# Editing a minibinder against cysteine desulfurase

The target is a cysteine desulfurase from Bacillales.

Target sequence: MYYLDYSATTPLSPLCLDVYQKTAQLAFANSNSLHTFGLEARAILEQARTKFASLLRLTEEELYFTGSGSESNFLAIVSLAFAYRNKGQHLVSTKTEHPSVLEALHYLEKHGYEITYVPVTEEGNVTVEALRASLRPDTVLASIAVASSEIGTVQDIAHLSNVLRSRGILFHSDCVQALGKIEIDFSLLDAASFSAHKLYAPKGTGAVYLSKRLHWRGFYEQARHESGFRPGTVDTPAVAAFASAVEHALSIRKTRMAELAELRDTIIRQLTATGHFQLVGSKKERLPFHIGMLVKGWSGQQFMLECDRAGFAIATGSACQAGQTSPPLSLLALGLTNEQADRYVRVTLGEPTTEDEVGMFIEHCTKIVCR

Starting binder: MSEREKKYRKLLRLHLKSQIKEVIRSLKFIVDVLAEIESNDIDEAEFKRLVENLKWRIKQLRNDLEDLEEVIKAME

The two are predicted to dock like this:
């Protein structure tokens, strides 16, 4: 059975398992307790925070640990919106964002905020022109992901940052898919969200970058952890494993992501050459491990089940919205019809993916669409 | 002083530094909000919103100071 759904989640790496196991024996106590066990947990937590921050060229006071990438998106967006509501109650975002971003925006709408969704191109990019047209004098925050997990398109963060910064508008970016996979200059962002389980680290752990130039207002009234940003005893072992995962990912990024990009391009080239597959999203500005395509003559679910029978785990758009029968909003935002979006499949490569696995996958896909 | 006591005091000083950073962050936010309130450029709606954020941050500062006080007591 070959796993090709790495954008959805990743297996726990041996590195992260080892770090978690060793740290869990030493740092199990509440990091706010003043007895020796608590102080040891706090020391390990702060060491992990310093390491994580240093790897990203940030400072430790700019990082807050959370329970997931989804929680990171929600808390980052809402905390900044609350802190800066004296400057206005308008936000901009896109319809290609992760559902957790959209949920935070929905929450803010219920609390008197207005949201404008910047239109994206048919390739999923936010243009500077479309962004400018969406901004208002009362716009305080933009939330635009570096890269979409669904369509794989990578945004031009530098140009978007220039537009936003020139107007004093804060820039939050969901970096869940991008961290450790493409280069990110966090000085271009005011806030960012991260998730451990996308980097071979424990599930149930995330992080938020908030620039030290910012002020934030916590969502919680009574939180005593993470400087009031988030309640609950911090999972120090998971945080230590996450910091180690980031270190590993950055150390191999240039080499391994280039190798994955070659495999990705081989899949795209050979499958589109059959005439039965059409790439969705940007070919040029794309995550190095991401292939999103429409399959002619197949529903995405039927194709995914055929791949599963042949030993390949891939995704459909529907899987990202479990319990829903409609296509993902991100696909519709590119201008796809419901019928087109129902043909969507997503194939995502990971650090363990081999050239042989890719070759067998291409052969399988070609066989079933050409029969 | 025992090796156990030496280790405890070293760990406690690290905790103290961390706690001090939290207090400084809370104070920085409060100073910036207070500076905006002193500006003659704000209207009533802006003022109300700034006061709401100030109330939340004052609560957090109170919590941070309580935690700092507990660390100081442990250093006795």
């Amino acid at each position: 059975m070959y796993y090709l759904d790495y954008s959805a989640t990743t297996p726990l790496s041996p590195l992260c398992l080892d770090v978690y196991q060793k740290t869990a024996q030493l740092a199990f106590a509440n990091s706010n307790s003043l007895h020796t066990f608590g102080l040891e947990a706090r020391a390990i937590l702060e060491q992990a925070r310093t390491k994580f921050a240093s790897l990203l060229r940030l400072t430790e006071e700019e990082l807050y640990f959370t329970g997931s990438g989804s929680e990171s998106n929600f808390l980052a967006i809402v905390s900044l919106a609350f802190a800066y509501r004296n400057k206005g109650q308008h936000l901009v975002s896109t319809k290609t964002e992760h559902p957790s971003v959209l949920e935070a925006l929905h929450y803010l709408e219920k609390h008197g905020y207005e949201i404008t969704y910047v239109p994206v191109t048919e390739e999923g990019n936010v243009t500077v022109e479309a962004l400018r047209a969406s901004l208002r004098p009362d716009t305080v925050l933009a939330s635009i992901a570096v890269a979409s997990s669904e369509i794989g398109t990578v945004q031009d963060i530098a140009h978007l940052s220039n537009v936003l910064r020139s107007r004093g508008i804060l820039f939050h970016s969901d970096c869940v898919q991008a961290l450790g996979k493409i280069e990110i200059d966090f000085s271009l962002l005011d806030a960012a969200s991260f998730s451990a389980h996308k980097l071979y680290a424990p599930k149930g752990t995330g992080a938020v970058y908030l620039s030290k130039r910012l002020h934030w207002r916590g969502f919680y009234e009574q939180a005593r952890h993470e400087s009031g940003f988030r309640p609950g005893t911090v999972d120090t072992p998971a945080v230590a494993a996450f910091a180690s995962a980031v270190e590993h990912a950055l150390s191999i990024r240039k080499t391994r992501m280039a190798e994955l990009a070659e495999l990705r391009d081989t899949i795209i080239r050979q499958l589109t050459a059959t005439g039965h597959f059409q790439l969705v999203g940007s070919k040029k500005e794309r995550l190095p491990f991401h292939i999103g395509m429409l399959v002619k003559g197949w529903s995405g679910q039927q194709f995914m089940l055929e791949c599963d029978r042949a030993g390949f785990a891939i995704a459909t758009g529907s899987a990202c919205q479990a319990g829903q029968t409609s296509p993902p909003l991100s696909l519709l935002a590119l201008g796809l019809t419901n019928e087109q979006a129902d043909r969507y499949v997503r194939v995502t490569l990971g650090e363990p993916t081999t050239e042989d696995e890719v070759g067998m996958f291409i052969e399988h896909c070609t066989k079933i669409v050409c029969r | 002083m025992s090796e156990r006591e030496k280790k405890y005091r070293k760990l406690l000083r690290l905790h103290l530094k961390s706690q001090i950073k939290e207090v400084i962050r809370s104070l920085k936010f409060i100073v910036d909000v207070l500076a905006e309130i002193e500006s003659n450029d704000i209207d009533e709606a802006e003022f109300k919103r700034l006061v709401e954020n100030l109330k939340w941050r004052i609560k957090q500062l109170r919590n941070d100071l309580e935690d700092l006080e507990e660390v100081i007591k442990a250093m006795e």

Every structure and effect on binding below is a computed prediction, not a measurement.

## Step 1: Lys28Asn and Glu66Phe

Q: Claim: the Lys28Asn, Glu66Phe variant and the starting design are predicted to bind about equally. True or false?

A: True, so the starting design stays. Binder position 28 makes no lasting contact either way. Phe66 cannot keep the glutamate's salt bridge to target Arg224, which suggests that this bridge is dispensable.

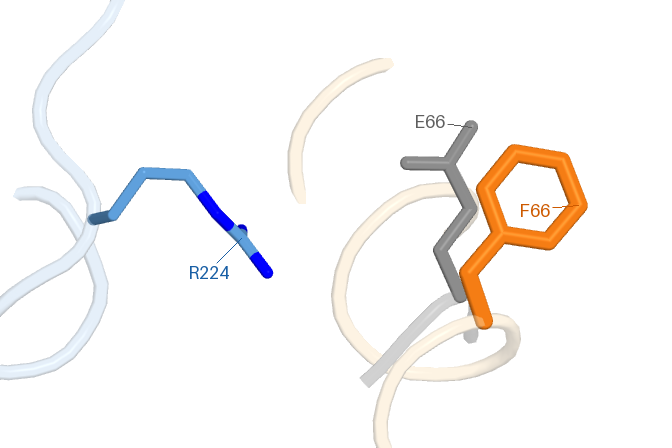
Glu66Phe near target Arg224, with the old side chain gray, the new one orange and the target blue. The close-ups each come from a single predicted structure, whose polar contacts are dashed; the text follows the consensus of the predictions, so the two can differ.

## Step 2: Phe29Leu and Arg57Gln

Q: Does predicted binding get worse or better with Phe29Leu and Arg57Gln?

A: Most likely neither, and the edits are dropped. The binder's smaller Leu29 still rests against target His215 but loses Trp216. Binder Gln57 keeps the hydrogen bond to the target's Trp216 backbone, which apparently needs no positive charge.

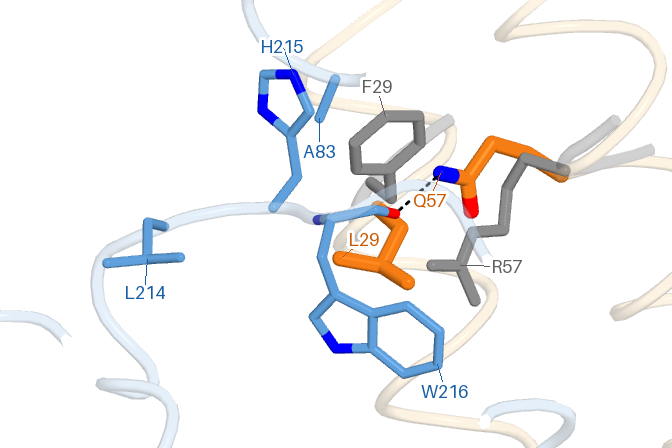
Phe29Leu and Arg57Gln with target Ala83, Leu214, His215 and Trp216.

## Step 3: Leu11Met and Glu36Ser

Q: Is it correct that the Leu11Met, Glu36Ser variant outperforms the starting design in predicted binding?

A: No, it underperforms and is set aside. Binder Met11 covers target Leu39 and Glu40 as leucine does. The short Ser36, however, loses the glutamate's hydrogen bond to target Asn86 and salt bridge to target Lys87. That loss is the likelier cause, though neither edit is tested alone.

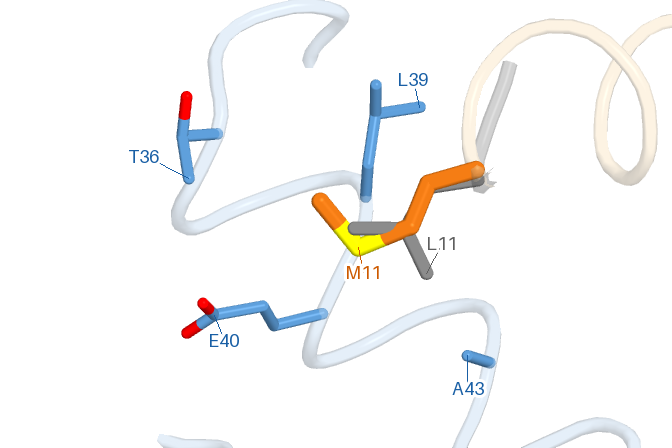
Leu11Met with target Thr36, Leu39, Glu40 and Ala43.

## Step 4: Trp56Tyr and Asp67Trp

Q: Would Trp56Tyr and Asp67Trp hurt the binder's grip?

A: No, binding is predicted to hold steady, and the starting design stays. Binder Tyr56 loses target Trp216 but keeps a ring against Arg217 and Gly218, while its hydrogen bond moves from the target's Tyr220 backbone to that of Gly218. Binder position 67 trades a salt bridge with target Arg224 for contact with target Asn32.

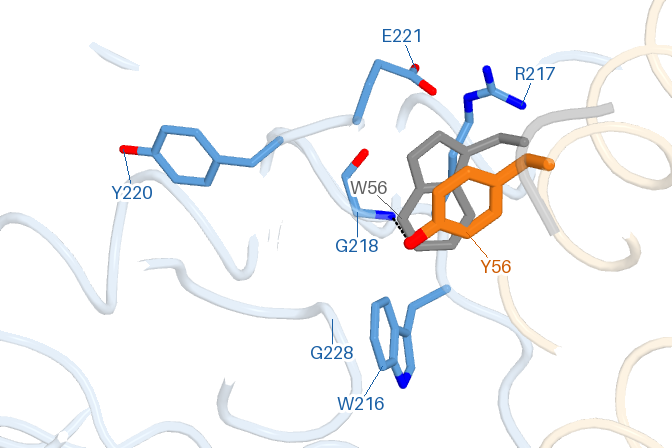
Trp56Tyr with target Trp216, Arg217, Gly218 and Tyr220.

## Step 5: Arg49Trp and Leu50Ser

Q: Could you tell me whether Arg49Trp and Leu50Ser improve this binder's affinity?

A: Yes, predicted affinity improves greatly, and both edits are carried forward. In the binder's second helix, Arg49 touches target Arg85 and bonds to its backbone. Trp49 instead lies against both target Phe82 and Arg85, and hydrogen-bonds to the Phe82 backbone. Binder Ser50 only grazes target Asn86, where leucine sits snugly. Elsewhere, binder Glu36 exchanges its salt bridge to target Lys87 for a hydrogen bond to His215.

A broad ring with a hydrogen-bond donor plausibly suits this patch, although the smaller neighbour may also contribute.

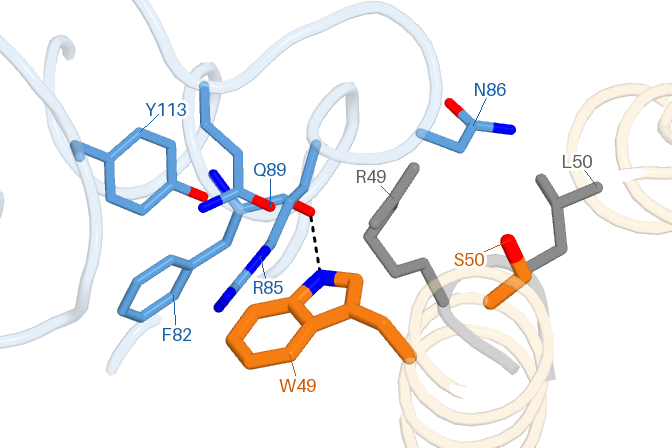
Arg49Trp and Leu50Ser with target Phe82, Arg85 and Asn86.

## Step 6: Trp56Lys and Lys59Gln

Q: Claim: the Trp56Lys, Lys59Gln variant and the best design so far bind about equally. True or false?

A: False; it is predicted to bind worse and is dropped. Binder Lys56 gives up the ring's packing against target Trp216 and Gly218 and brings a positive charge near target Arg217. Binder Gln59 loses hydrogen bonds to target Glu221 and Gln222. Since tyrosine appears tolerated at 56, lost ring packing and charge repulsion are reasonable suspects.

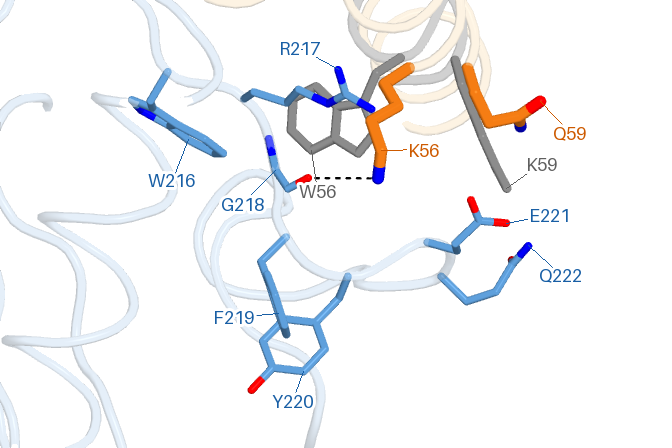
Trp56Lys and Lys59Gln along target Trp216 to Gln222.

## Step 7: Arg25Asn and Asn40Trp

Q: Can you tell me whether binding gets worse or better with Arg25Asn and Asn40Trp?

A: Most likely neither, by prediction, so nothing is kept. Binder Arg25 hydrogen-bonds to target Tyr64, Ser227 and the Glu61 backbone, whereas the shorter Asn25 merely touches Glu61. Position 40, in the binder's loop, only brushes target Asn86 either way. The contacts do not explain why the lost bonds cost so little.

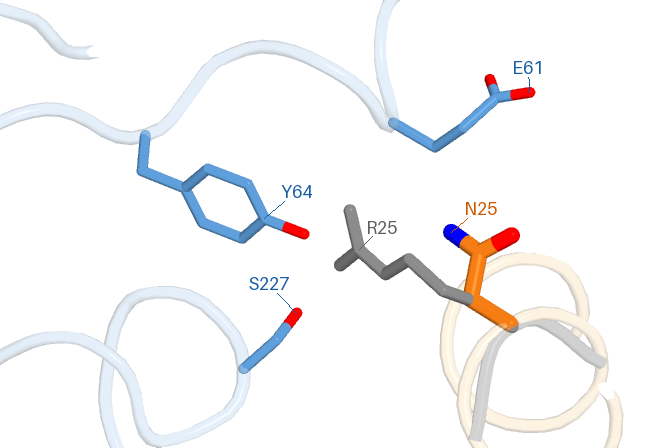
Arg25Asn with target Glu61, Tyr64 and Ser227.

## Step 8: Lys21His and Lys28Ala

Q: Is it correct that the Lys21His, Lys28Ala variant outperforms the best design so far?

A: No, it underperforms in predicted binding and is discarded. Binder His21, shorter and mostly neutral, loses the lysine's salt bridge to target Glu60. Binder Ala28 loses only a glancing contact with target Glu61. The bridge probably matters more, though both edits remove positive charge near an acidic patch.

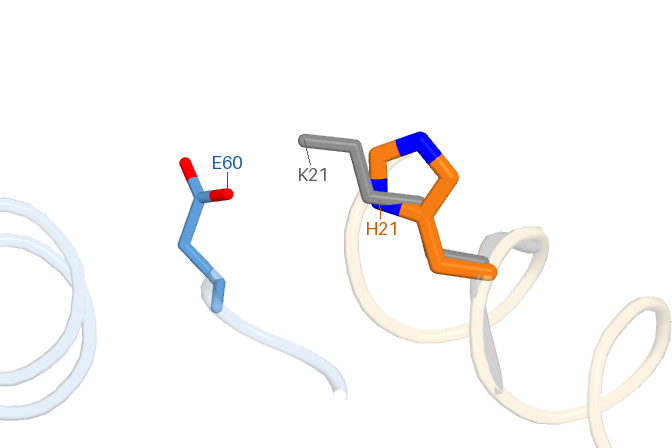
Lys21His with target Glu60.

## Step 9: Arg25Asn and Glu66Asp

Q: Would Arg25Asn with Glu66Asp loosen the binder's grip?

A: No, modelled binding holds steady, and the best design so far stays. Binder Asn25 again loses the arginine's hydrogen bonds, and the shorter Asp66 loses the salt bridge to target Arg224. Binder Trp49 also loses target Phe82, so that contact alone may not explain the gain in step 5.

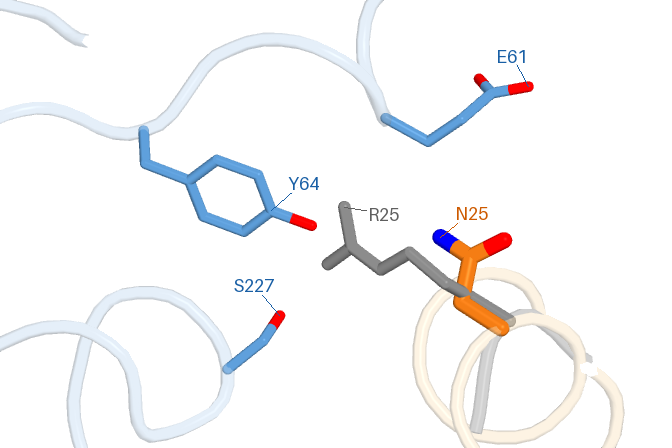
Arg25Asn beside target Glu61, Tyr64 and Ser227.

## Step 10: Lys28Leu and Val71Lys

Q: Could you say whether Lys28Leu and Val71Lys improve affinity?

A: No, predicted affinity drops, and neither is kept. Binder Leu28 loses a faint contact with target Glu61, while Lys71 presses on target Leu34, which valine hardly reaches. Binder His15 loses Leu34, and binder Ser18 its bond to target Arg42, though other contacts form. A charge beside a greasy leucine may be unfavorable, but the cause is unclear.

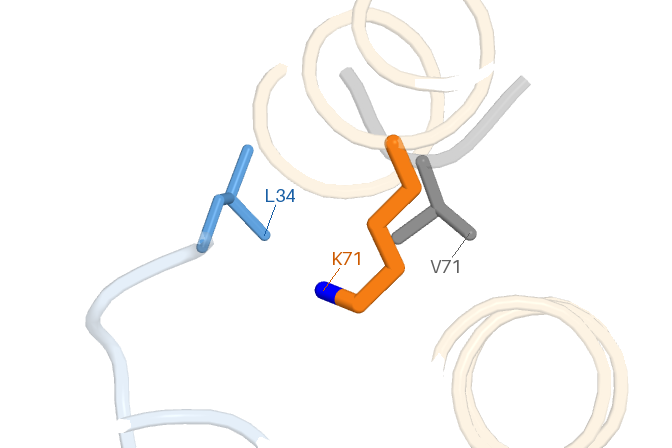
Val71Lys with target Leu34.

## Step 11: Leu12Ile and Glu22Tyr

Q: Claim: the Leu12Ile, Glu22Tyr variant and the best design so far bind about equally. True or false?

A: False; it is predicted to bind better, and both edits are carried forward. In the binder's first helix, Ile12 keeps the contact with target Leu39. Tyr22 gives up a salt bridge to target Arg42, but lies against target Glu46 and hydrogen-bonds to it and to target Arg49. Tyrosine's hydroxyl can both donate and accept, which may suit this mixed-charge patch, though its effect is not isolated.

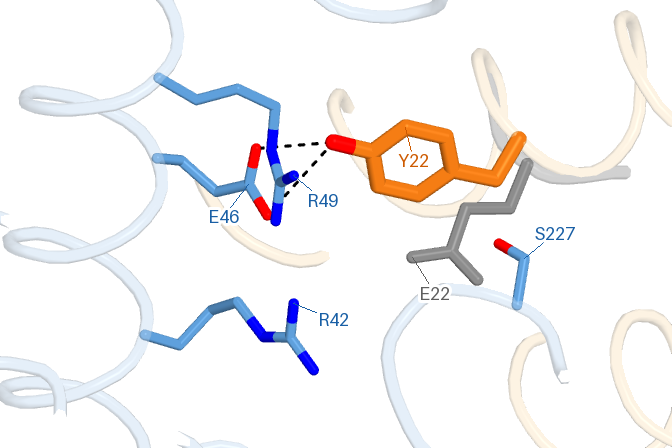
Glu22Tyr with target Arg42, Glu46, Arg49 and Ser227.

## Step 12: Leu14Trp and Asn63His

Q: Does predicted binding get worse or better with Leu14Trp and Asn63His?

A: Worse, most likely, so both are dropped. Binder Trp14 reaches target Ala43 and Glu46, where leucine makes no lasting contact, and binder His63 still touches target Arg224. However, binder Leu11 loses target Glu40, and binder Ser18 loses target Glu46. The bulky ring may unsettle its neighbours.

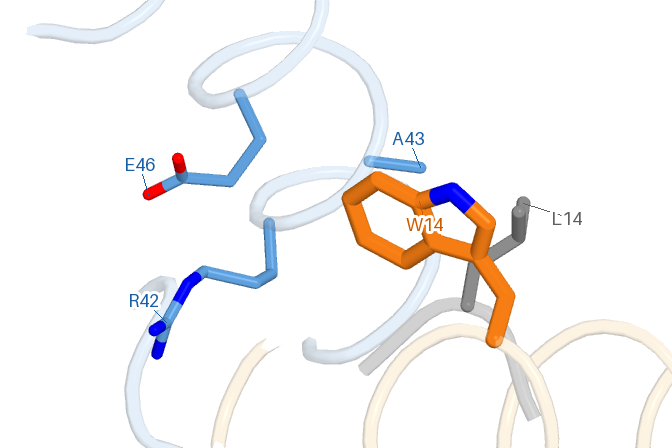
Leu14Trp with target Arg42, Ala43 and Glu46.

## Step 13: Asp32His and Val33Leu

Q: Is it correct that the Asp32His, Val33Leu variant outperforms the best design so far?

A: No, its predicted binding is weaker, and it is set aside. Both binder positions still touch target His215, and His32 adds a hydrogen bond to it. But binder Glu36 shifts from target His215 to Asn86, and binder Glu46 loses its salt bridge to target Arg85. The larger side chains may crowd this site.

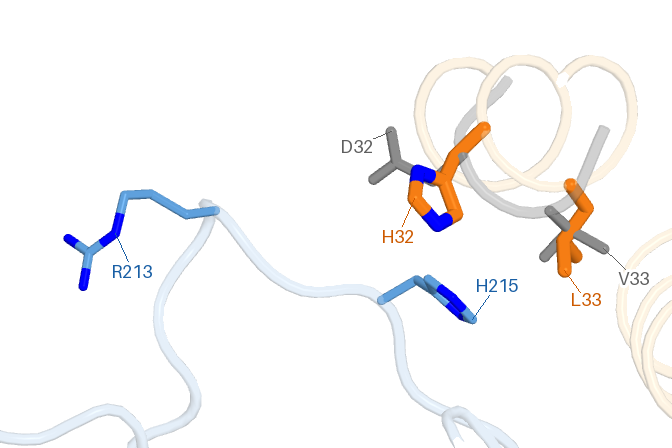
Asp32His and Val33Leu with target Arg213 and His215.

## What this target wants

The best design comes from step 11. It carries Leu12Ile, Glu22Tyr, Arg49Trp and Leu50Ser, and is predicted to bind far better than the start.

Final binder: MSEREKKYRKLIRLHLKSQIKYVIRSLKFIVDVLAEIESNDIDEAEFKWSVENLKWRIKQLRNDLEDLEEVIKAME

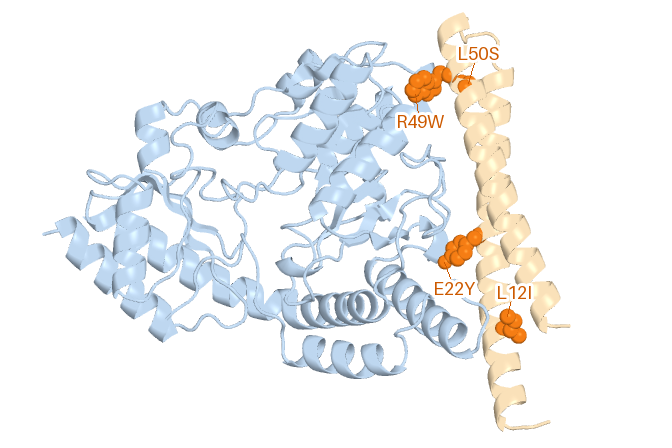
The final complex, with the target pale blue, the binder pale orange and the changed side chains as orange spheres.

The predictions favor aromatic binder residues that also hydrogen-bond: Trp49, paired with a small Ser50, at target Phe82 and Arg85; Tyr22 at target Glu46 and Arg49; and a ring at 56 against target Arg217. They also favor keeping nonpolar binder residues 11 and 12 on target Leu39, binder Lys21 opposite target Glu60, and binder Glu36 near target His215. Binder positions 25, 29, 57, 66 and 67 appear more forgiving.

Judging from paired edits, the predictions discourage lysine at binder positions 56 and 71 and extra bulk at 14, 32 and 33, even where it adds a contact.